Researcher: The target is the Helitron helicase-like domain-containing protein from Araneus ventricosus.

Target sequence: MQGFLEGDQHWYDTLNETIQTRAPFQLRLLFATICGFGKVNNIPELWFRYKDALSEDFVRQYSEDSGPQYALAEIEEFLKYYNSNS

Starting nanobody: EVQLVESGGGQVETGGSLRLSCQASGSTFSDYAVAWFRQRPGKEREFVATISSSGRYITYGSSVKGRFTISRDNAKSTVYLQMNSLKPEDTAVYYCYAATPFEESWGQGTQVTVSS

Backbone model:
Amino acid sequence: MQGFLEGDQHWYDTLNETIQTRAPFQLRLLFATICGFGKVNNIPELWFRYKDALSEDFVRQYSEDSGPQYALAEIEEFLKYYNSNS
Amino acid sequence: EVQLVESGGGQVETGGSLRLSCQASGSTFSDYAVAWFRQRPGKEREFVATISSSGRYITYGSSVKGRFTISRDNAKSTVYLQMNSLKPEDTAVYYCYAATPFEESWGQGTQVTVSS
Repeated sequence: MQGFLEGDQHWYDTLNETIQTRAPFQLRLLFATICGFGKVNNIPELWFRYKDALSEDFVRQYSEDSGPQYALAEIEEFLKYYNSNS
Repeated sequence: EVQLVESGGGQVETGGSLRLSCQASGSTFSDYAVAWFRQRPGKEREFVATISSSGRYITYGSSVKGRFTISRDNAKSTVYLQMNSLKPEDTAVYYCYAATPFEESWGQGTQVTVSS
């Protein structure tokens, strides 16, 4: 694995396992959990690494240009949970 | 915890339609993303459709896009799956799934059988 930061390795391991076993919306839910709770050192790198997997269904449903924007918007919707309940 | 009960399954001929319902209780339903999954005979459970908690973000599995429509009515704590143009390949147990960042819950499933 390339580009991993110290302290974030277990998040990469969890995301990689989820990609193999779960639907894209479940991966976005996990990503939001990691960002909202997990004290990620480098969120932009985590997003860049997994953008294609996080956006796969939205890209297929809309376009290469807009799909990632939909994925981020849904991730932000999941993150509202932490503002209300954490 | 949210509790989920599916209904609306049954037998239908090829080309027909069914509407599944997933009724939620026990928690604030509007906090949950909801999805339908299905398990075809001899296969692993597969994704069908999802709708975000607000209802704004919706995606479908490629095999059902254009034929199935997911929707939600938060006032009734219910999610629907309208299934049109049904094929024998759609024969499966359909499961409702609800999730927030901290919990997930599955319904018991409802059988859909599409005859040739």

Modeller: Every structure and outcome here comes from a prediction model, with nothing measured in a lab.

Researcher: Numbering each chain sequentially, what does Tyr97Val do? The binder's Tyr97, in CDR3, packs against target Phe25 and hydrogen-bonds to Gln26.

Modeller: That mutant is a far poorer predicted binder. Val97 has no lasting contact with the target. Binder Phe37 and Phe47 also lose target Phe25, and binder Glu104 loses its salt bridge to Arg22, though a few contacts form elsewhere. Valine probably lacks the reach to replace the ring, and it has no hydroxyl.

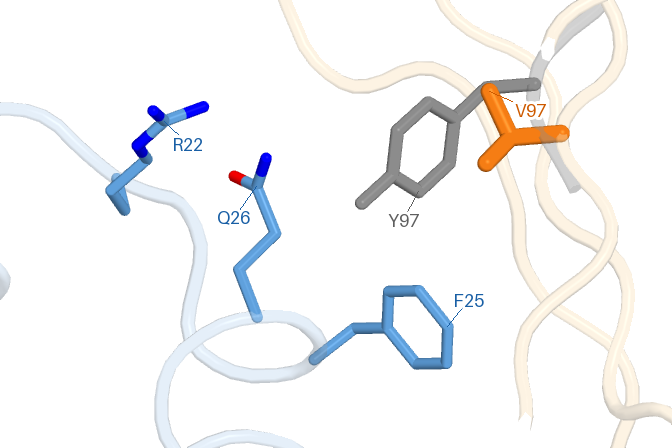
Tyr97Val beside target Arg22, Phe25 and Gln26, with the old side chain gray, the new one orange and the target's residues blue. Each close-up shows one of several predicted models, with close polar atoms joined by dashes; only those that persist from model to model count as bonds in the text.

Researcher: What about Asp31Glu with Ala99Asn? Binder Asp31, in CDR1, rests against target Tyr81, while Ala99, in CDR3, grazes target Leu29.

Modeller: The pair is predicted to impair binding severely, and the model cannot place the binder with confidence. Both side chains grow, so crowding is possible, but neither swap can be singled out.

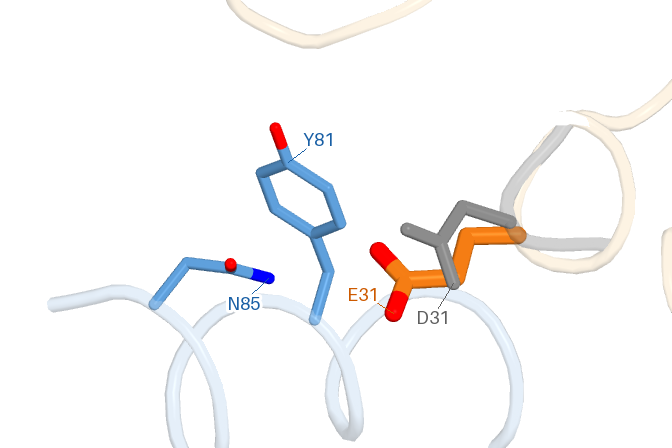
Asp31Glu overlaid on the earlier design's pose, near target Tyr81 and Asn85.

Researcher: And Tyr57Asn? In CDR2, binder Tyr57 lies against target Phe58, Tyr70, Ala73, Glu74 and Glu77.

Modeller: It comes out far behind in the prediction, with no reliable docking. A small polar amide presumably cannot cover the surface that tyrosine's broad ring spans.

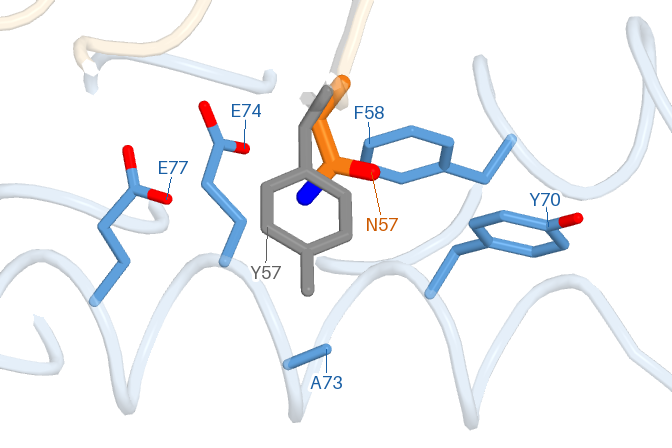
Tyr57Asn overlaid on the earlier pose, among target Phe58, Tyr70, Ala73, Glu74 and Glu77.

Researcher: Take Ile58His with Tyr97Ser. The backbone of binder Ile58, in CDR2, hydrogen-bonds to target Gln61, and Tyr97 meets target Phe25 and Gln26.

Modeller: By the model, this mutant is much less likely to bind, and its position on the target is uncertain. Serine, like valine, removes the ring at 97, which may be enough, although His58 could contribute.

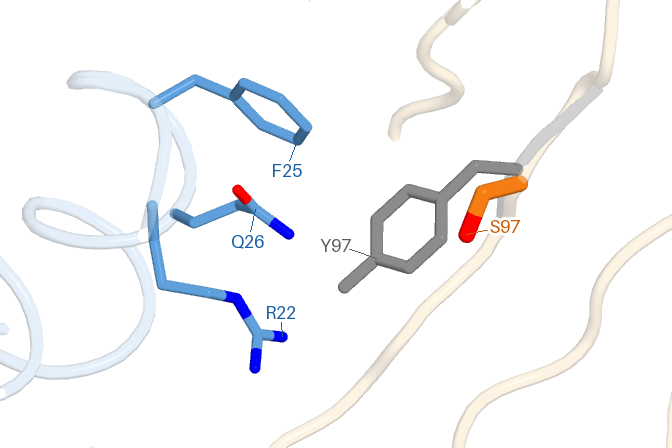
Tyr97Ser overlaid on the earlier pose, near target Arg22, Phe25 and Gln26.

Researcher: How about Thr59Ala with Pro101His? Binder Thr59, in CDR2, hydrogen-bonds to target Asp57 and packs against it and Phe58. Pro101, in CDR3, nestles against target Leu29, Tyr81 and Tyr82.

Modeller: Together they are predicted to be very harmful, and no convincing complex emerges. Alanine gives up a hydroxyl, while histidine puts a bigger, polar ring in a largely hydrophobic spot and removes proline's rigidity. Either could be responsible, so the running best is still the starting design.

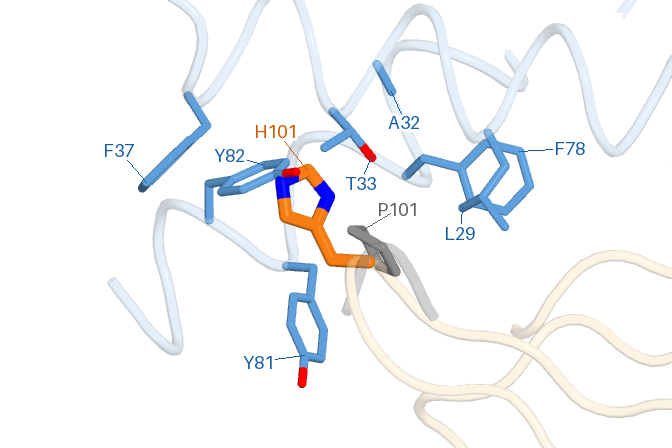
Pro101His overlaid on the earlier pose, with target residues including Leu29, Tyr81 and Tyr82.

Researcher: What happens with Asp31Ile and Ser53Ala? Binder Asp31 touches target Tyr81, and Ser53, in CDR2, hydrogen-bonds to target Glu77 through both backbone and side chain.

Modeller: This mutant is a better predicted binder and becomes the running best, carrying both swaps forward. Ala53 keeps the backbone bond to Glu77 and now packs against Tyr81. Ile31 makes no consistent contact, and binder Thr100 loses Tyr81. A methyl group may suit that aromatic neighbour better than a hydroxyl does, but this mutant alone cannot divide the credit.

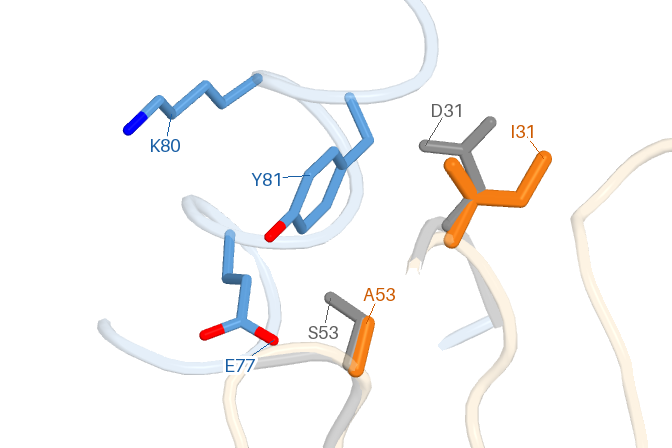
Ser53Ala and Asp31Ile near target Glu77, Lys80 and Tyr81.

Researcher: From there, what does Tyr57His do? It replaces the binder ring lying along target Phe58, Tyr70, Ala73, Glu74 and Glu77.

Modeller: The mutant falls far behind the running best in the prediction, without a trustworthy pose. Histidine is aromatic but smaller and more polar, so a ring alone does not seem to suffice.

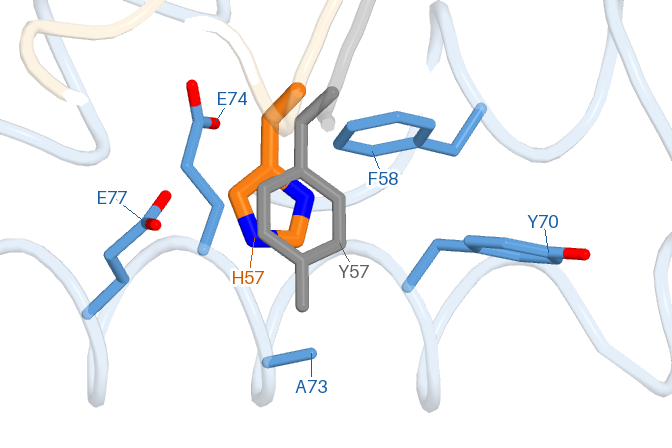
Tyr57His with target Phe58, Tyr70, Ala73, Glu74 and Glu77.

Researcher: And Ala33Val? Binder Ala33, in CDR1, sits against target Phe78.

Modeller: That swap is predicted to improve binding, and it joins Ile31 and Ala53 in the running best. Val33 touches target Phe25 as well as Phe78, although binder Tyr57 loses target Phe58. The extra methyl groups probably fill hydrophobic space between the phenylalanines.

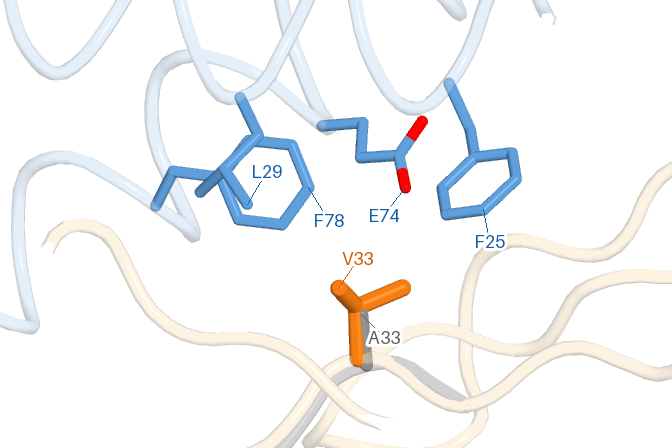
Ala33Val among target Phe25, Leu29, Glu74 and Phe78.

Researcher: Consider Tyr57Leu with Thr100Asn. Binder Tyr57 now covers target Tyr70, Ala73, Glu74 and Glu77, while Thr100, in CDR3, only brushes target Leu29.

Modeller: The result is a poorer predicted binder. Leu57 holds Ala73 and Glu74 but loses Tyr70 and Glu77. Asn100 packs against target Tyr82 and hydrogen-bonds to it. The reduced coverage at 57 plausibly outweighs that gain, though the effects are not separated.

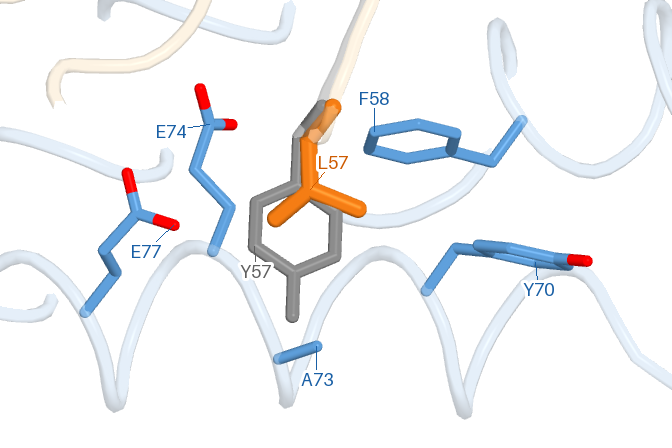
Tyr57Leu with target Phe58, Tyr70, Ala73, Glu74 and Glu77.

Researcher: What about Ile58Phe with Thr100Asp? Binder Ile58 bonds to target Gln61 through its backbone, and Thr100 skims target Leu29.

Modeller: They are predicted to be harmless but no help, so neither is kept. Binder Phe58 retains the backbone bond, Asp100 lightly touches target Leu29 and Tyr82, and binder Lys65 meets Gln61. A backbone bond needs no particular side chain, and position 100 is peripheral, which may explain the tolerance.

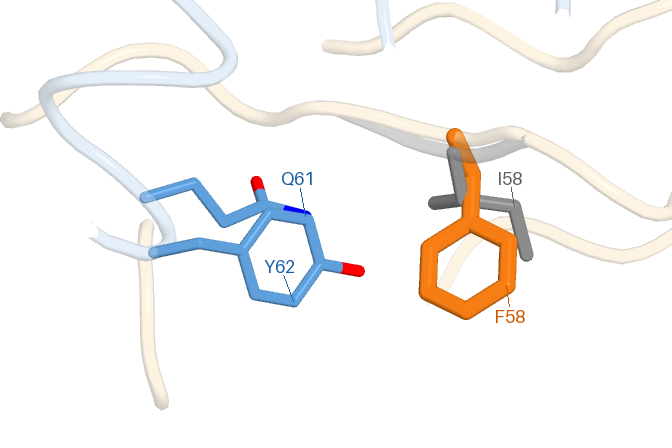
Ile58Phe near target Gln61 and Tyr62.

Researcher: How does Val33Asn fare? Binder Val33 contacts target Phe25 and Phe78.

Modeller: It is far less likely to bind, by the model. Asn33 keeps Phe78 but loses Phe25. Binder Lys65 gains Gln61, but the backbone bonds from binder Ala53 and Ser54 to Glu77 disappear, as does Tyr97's bond to Gln26. Asparagine is close to valine in size, so its polarity is the likely problem among these aromatic rings.

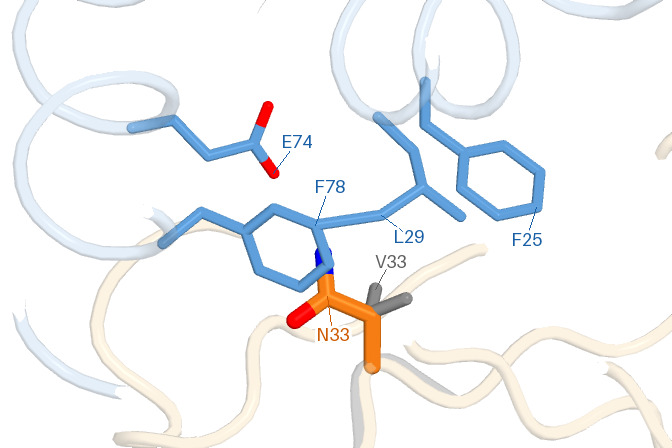
Val33Asn among target Phe25, Leu29, Glu74 and Phe78.

Researcher: And Ala99Gly, where the binder's alanine just reaches target Leu29?

Modeller: The swap is predicted to be very harmful. Gly99 still grazes Leu29. Binder Tyr97 loses its bond to Gln26, while Tyr57 regains target Phe58 and Pro101 forms a backbone bond to target Thr33. These shifts hardly explain so large a drop. Since the mutant containing Asn99 also suffers, alanine may have the size and backbone preference that keep CDR3 in shape.

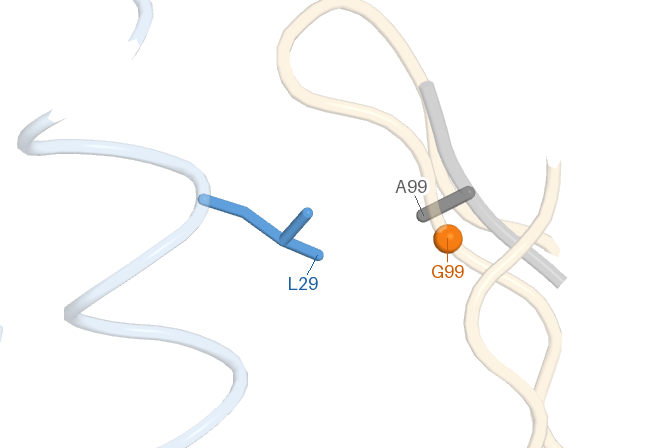
Ala99Gly beside target Leu29.

Researcher: Take Ser54Asn with Thr59Asn. Binder Ser54, in CDR2, bonds to target Glu77 through backbone and side chain. Thr59 bonds to target Asp57 and packs against it, Phe58 and Gln61.

Modeller: This pair is predicted to impair binding sharply, and the model finds no dependable placement. Asparagine can donate hydrogen bonds, but its geometry may not suit carboxylates that short hydroxyl side chains already reach. Which swap matters more is unresolved.

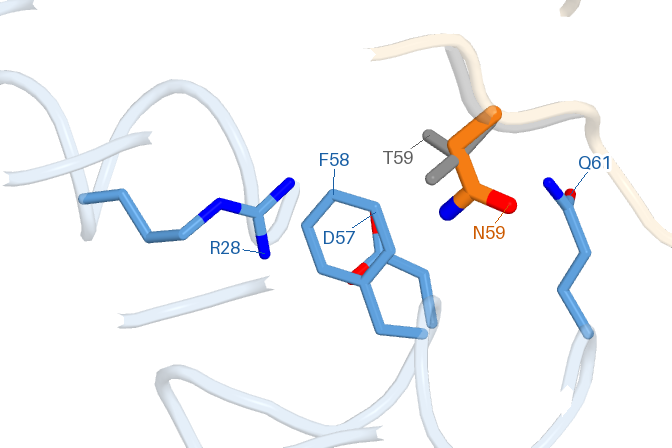
Thr59Asn overlaid on the earlier pose, near target Arg28, Asp57, Phe58 and Gln61.

Researcher: What of Tyr57Ile with Ile58Leu? Binder Tyr57 spans target Tyr70, Ala73, Glu74 and Glu77, and Ile58 makes the backbone bond to target Gln61.

Modeller: The prediction puts this mutant far behind. Ile57 touches target Phe58, Ala73 and Glu74 but misses Tyr70 and Glu77. Leu58 keeps the backbone bond, while binder Thr59 loses Gln61. The other replacements of Tyr57 make it the likelier cause, suggesting that hydrophobicity cannot substitute for its broad shape.

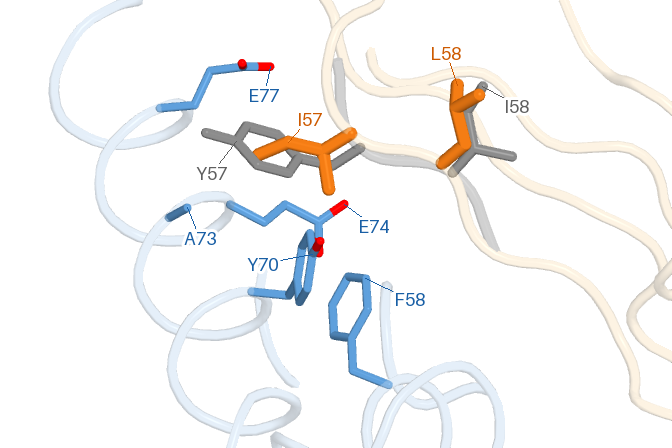
Tyr57Ile and Ile58Leu, with target Phe58, Tyr70, Ala73, Glu74 and Glu77.

Researcher: And Thr28Asn? Binder Thr28, in CDR1, has no persistent contact with the target.

Modeller: Predicted binding is essentially unchanged, and the running best stands. Asn28 also stays clear of the target, probably explaining the indifference, although binder Lys65 picks up Gln61.

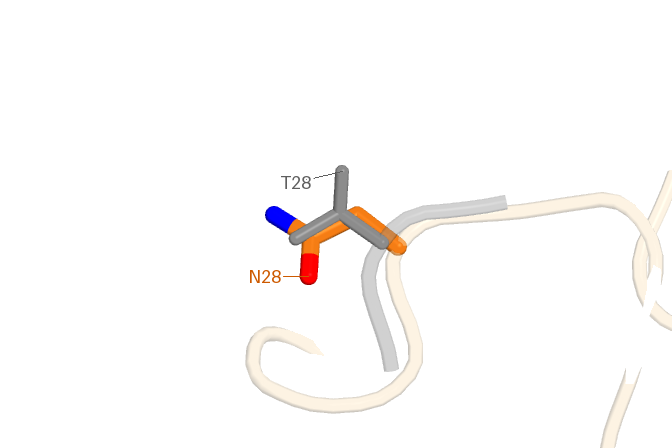
Thr28Asn, with no target residue close enough to draw.

Researcher: What does Ile31Asp do? In the running best, binder Ile31 now leans on target Tyr81.

Modeller: It comes out about level in the prediction, so Ile31 stays. Asp31 only brushes Tyr81. Because restoring the original residue makes little difference, Ser53Ala probably supplied the earlier gain, although this comparison has Val33 present.

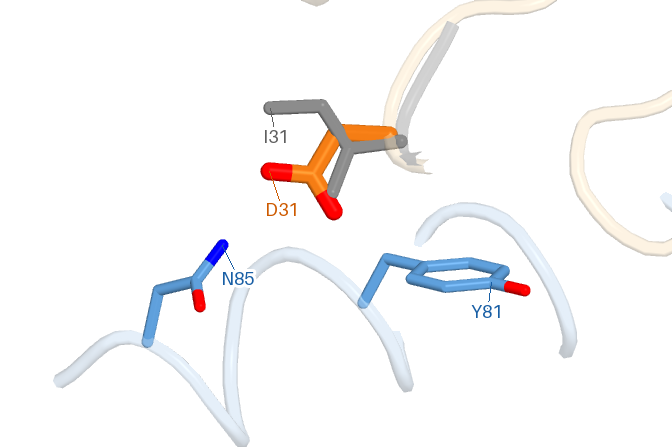
Ile31Asp near target Tyr81 and Asn85.

Researcher: Which design is best overall?

Modeller: The one carrying Asp31Ile, Ala33Val and Ser53Ala. It is a better predicted binder than the starting nanobody, with moderate confidence in its modelled interface.

Its sequence is: EVQLVESGGGQVETGGSLRLSCQASGSTFSIYVVAWFRQRPGKEREFVATISASGRYITYGSSVKGRFTISRDNAKSTVYLQMNSLKPEDTAVYYCYAATPFEESWGQGTQVTVSS

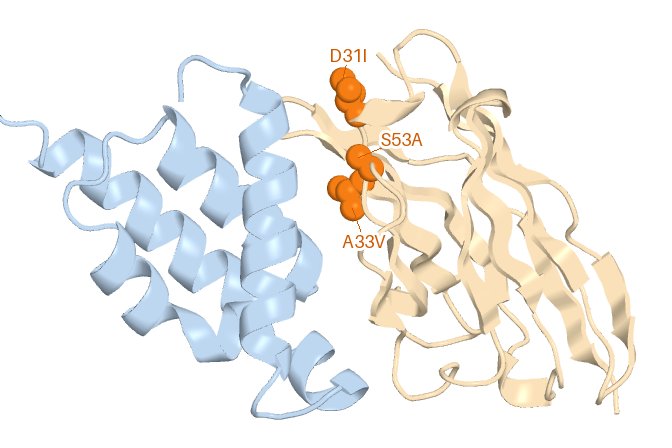
The whole final complex, with the target pale blue, the binder pale orange and the side chains that differ from the start as orange spheres.

Researcher: So what does this target want from a binder?

Modeller: The predictions favor hydrophobic packing around target Phe25 and Phe78, with valine at binder position 33 ahead of alanine and well ahead of asparagine. Binder Ala35, Phe37, Phe47 and Thr50 also surround Phe25, though they are never varied. Tyrosine is preferred at 97, reaching target Phe25 and Gln26, and at 57, spanning target Tyr70, Ala73, Glu74 and Glu77. Alanine is favored at 99 and probably at 53.

The modelled interface also uses short hydroxyl side chains, with binder Ser52 and Ser54 bonding to target Glu77 and Thr59 to target Asp57. Binder Pro101 sits against target Leu29, Thr33 and Tyr82. The case for keeping Ser54, Thr59 and Pro101 rests on paired swaps, so it is less certain.

Binder positions 28, 31, 58 and 100 tolerate at least some changes. The predictions argue against shrinking Tyr57 or Tyr97, putting a polar side chain at 33, or placing glycine at 99.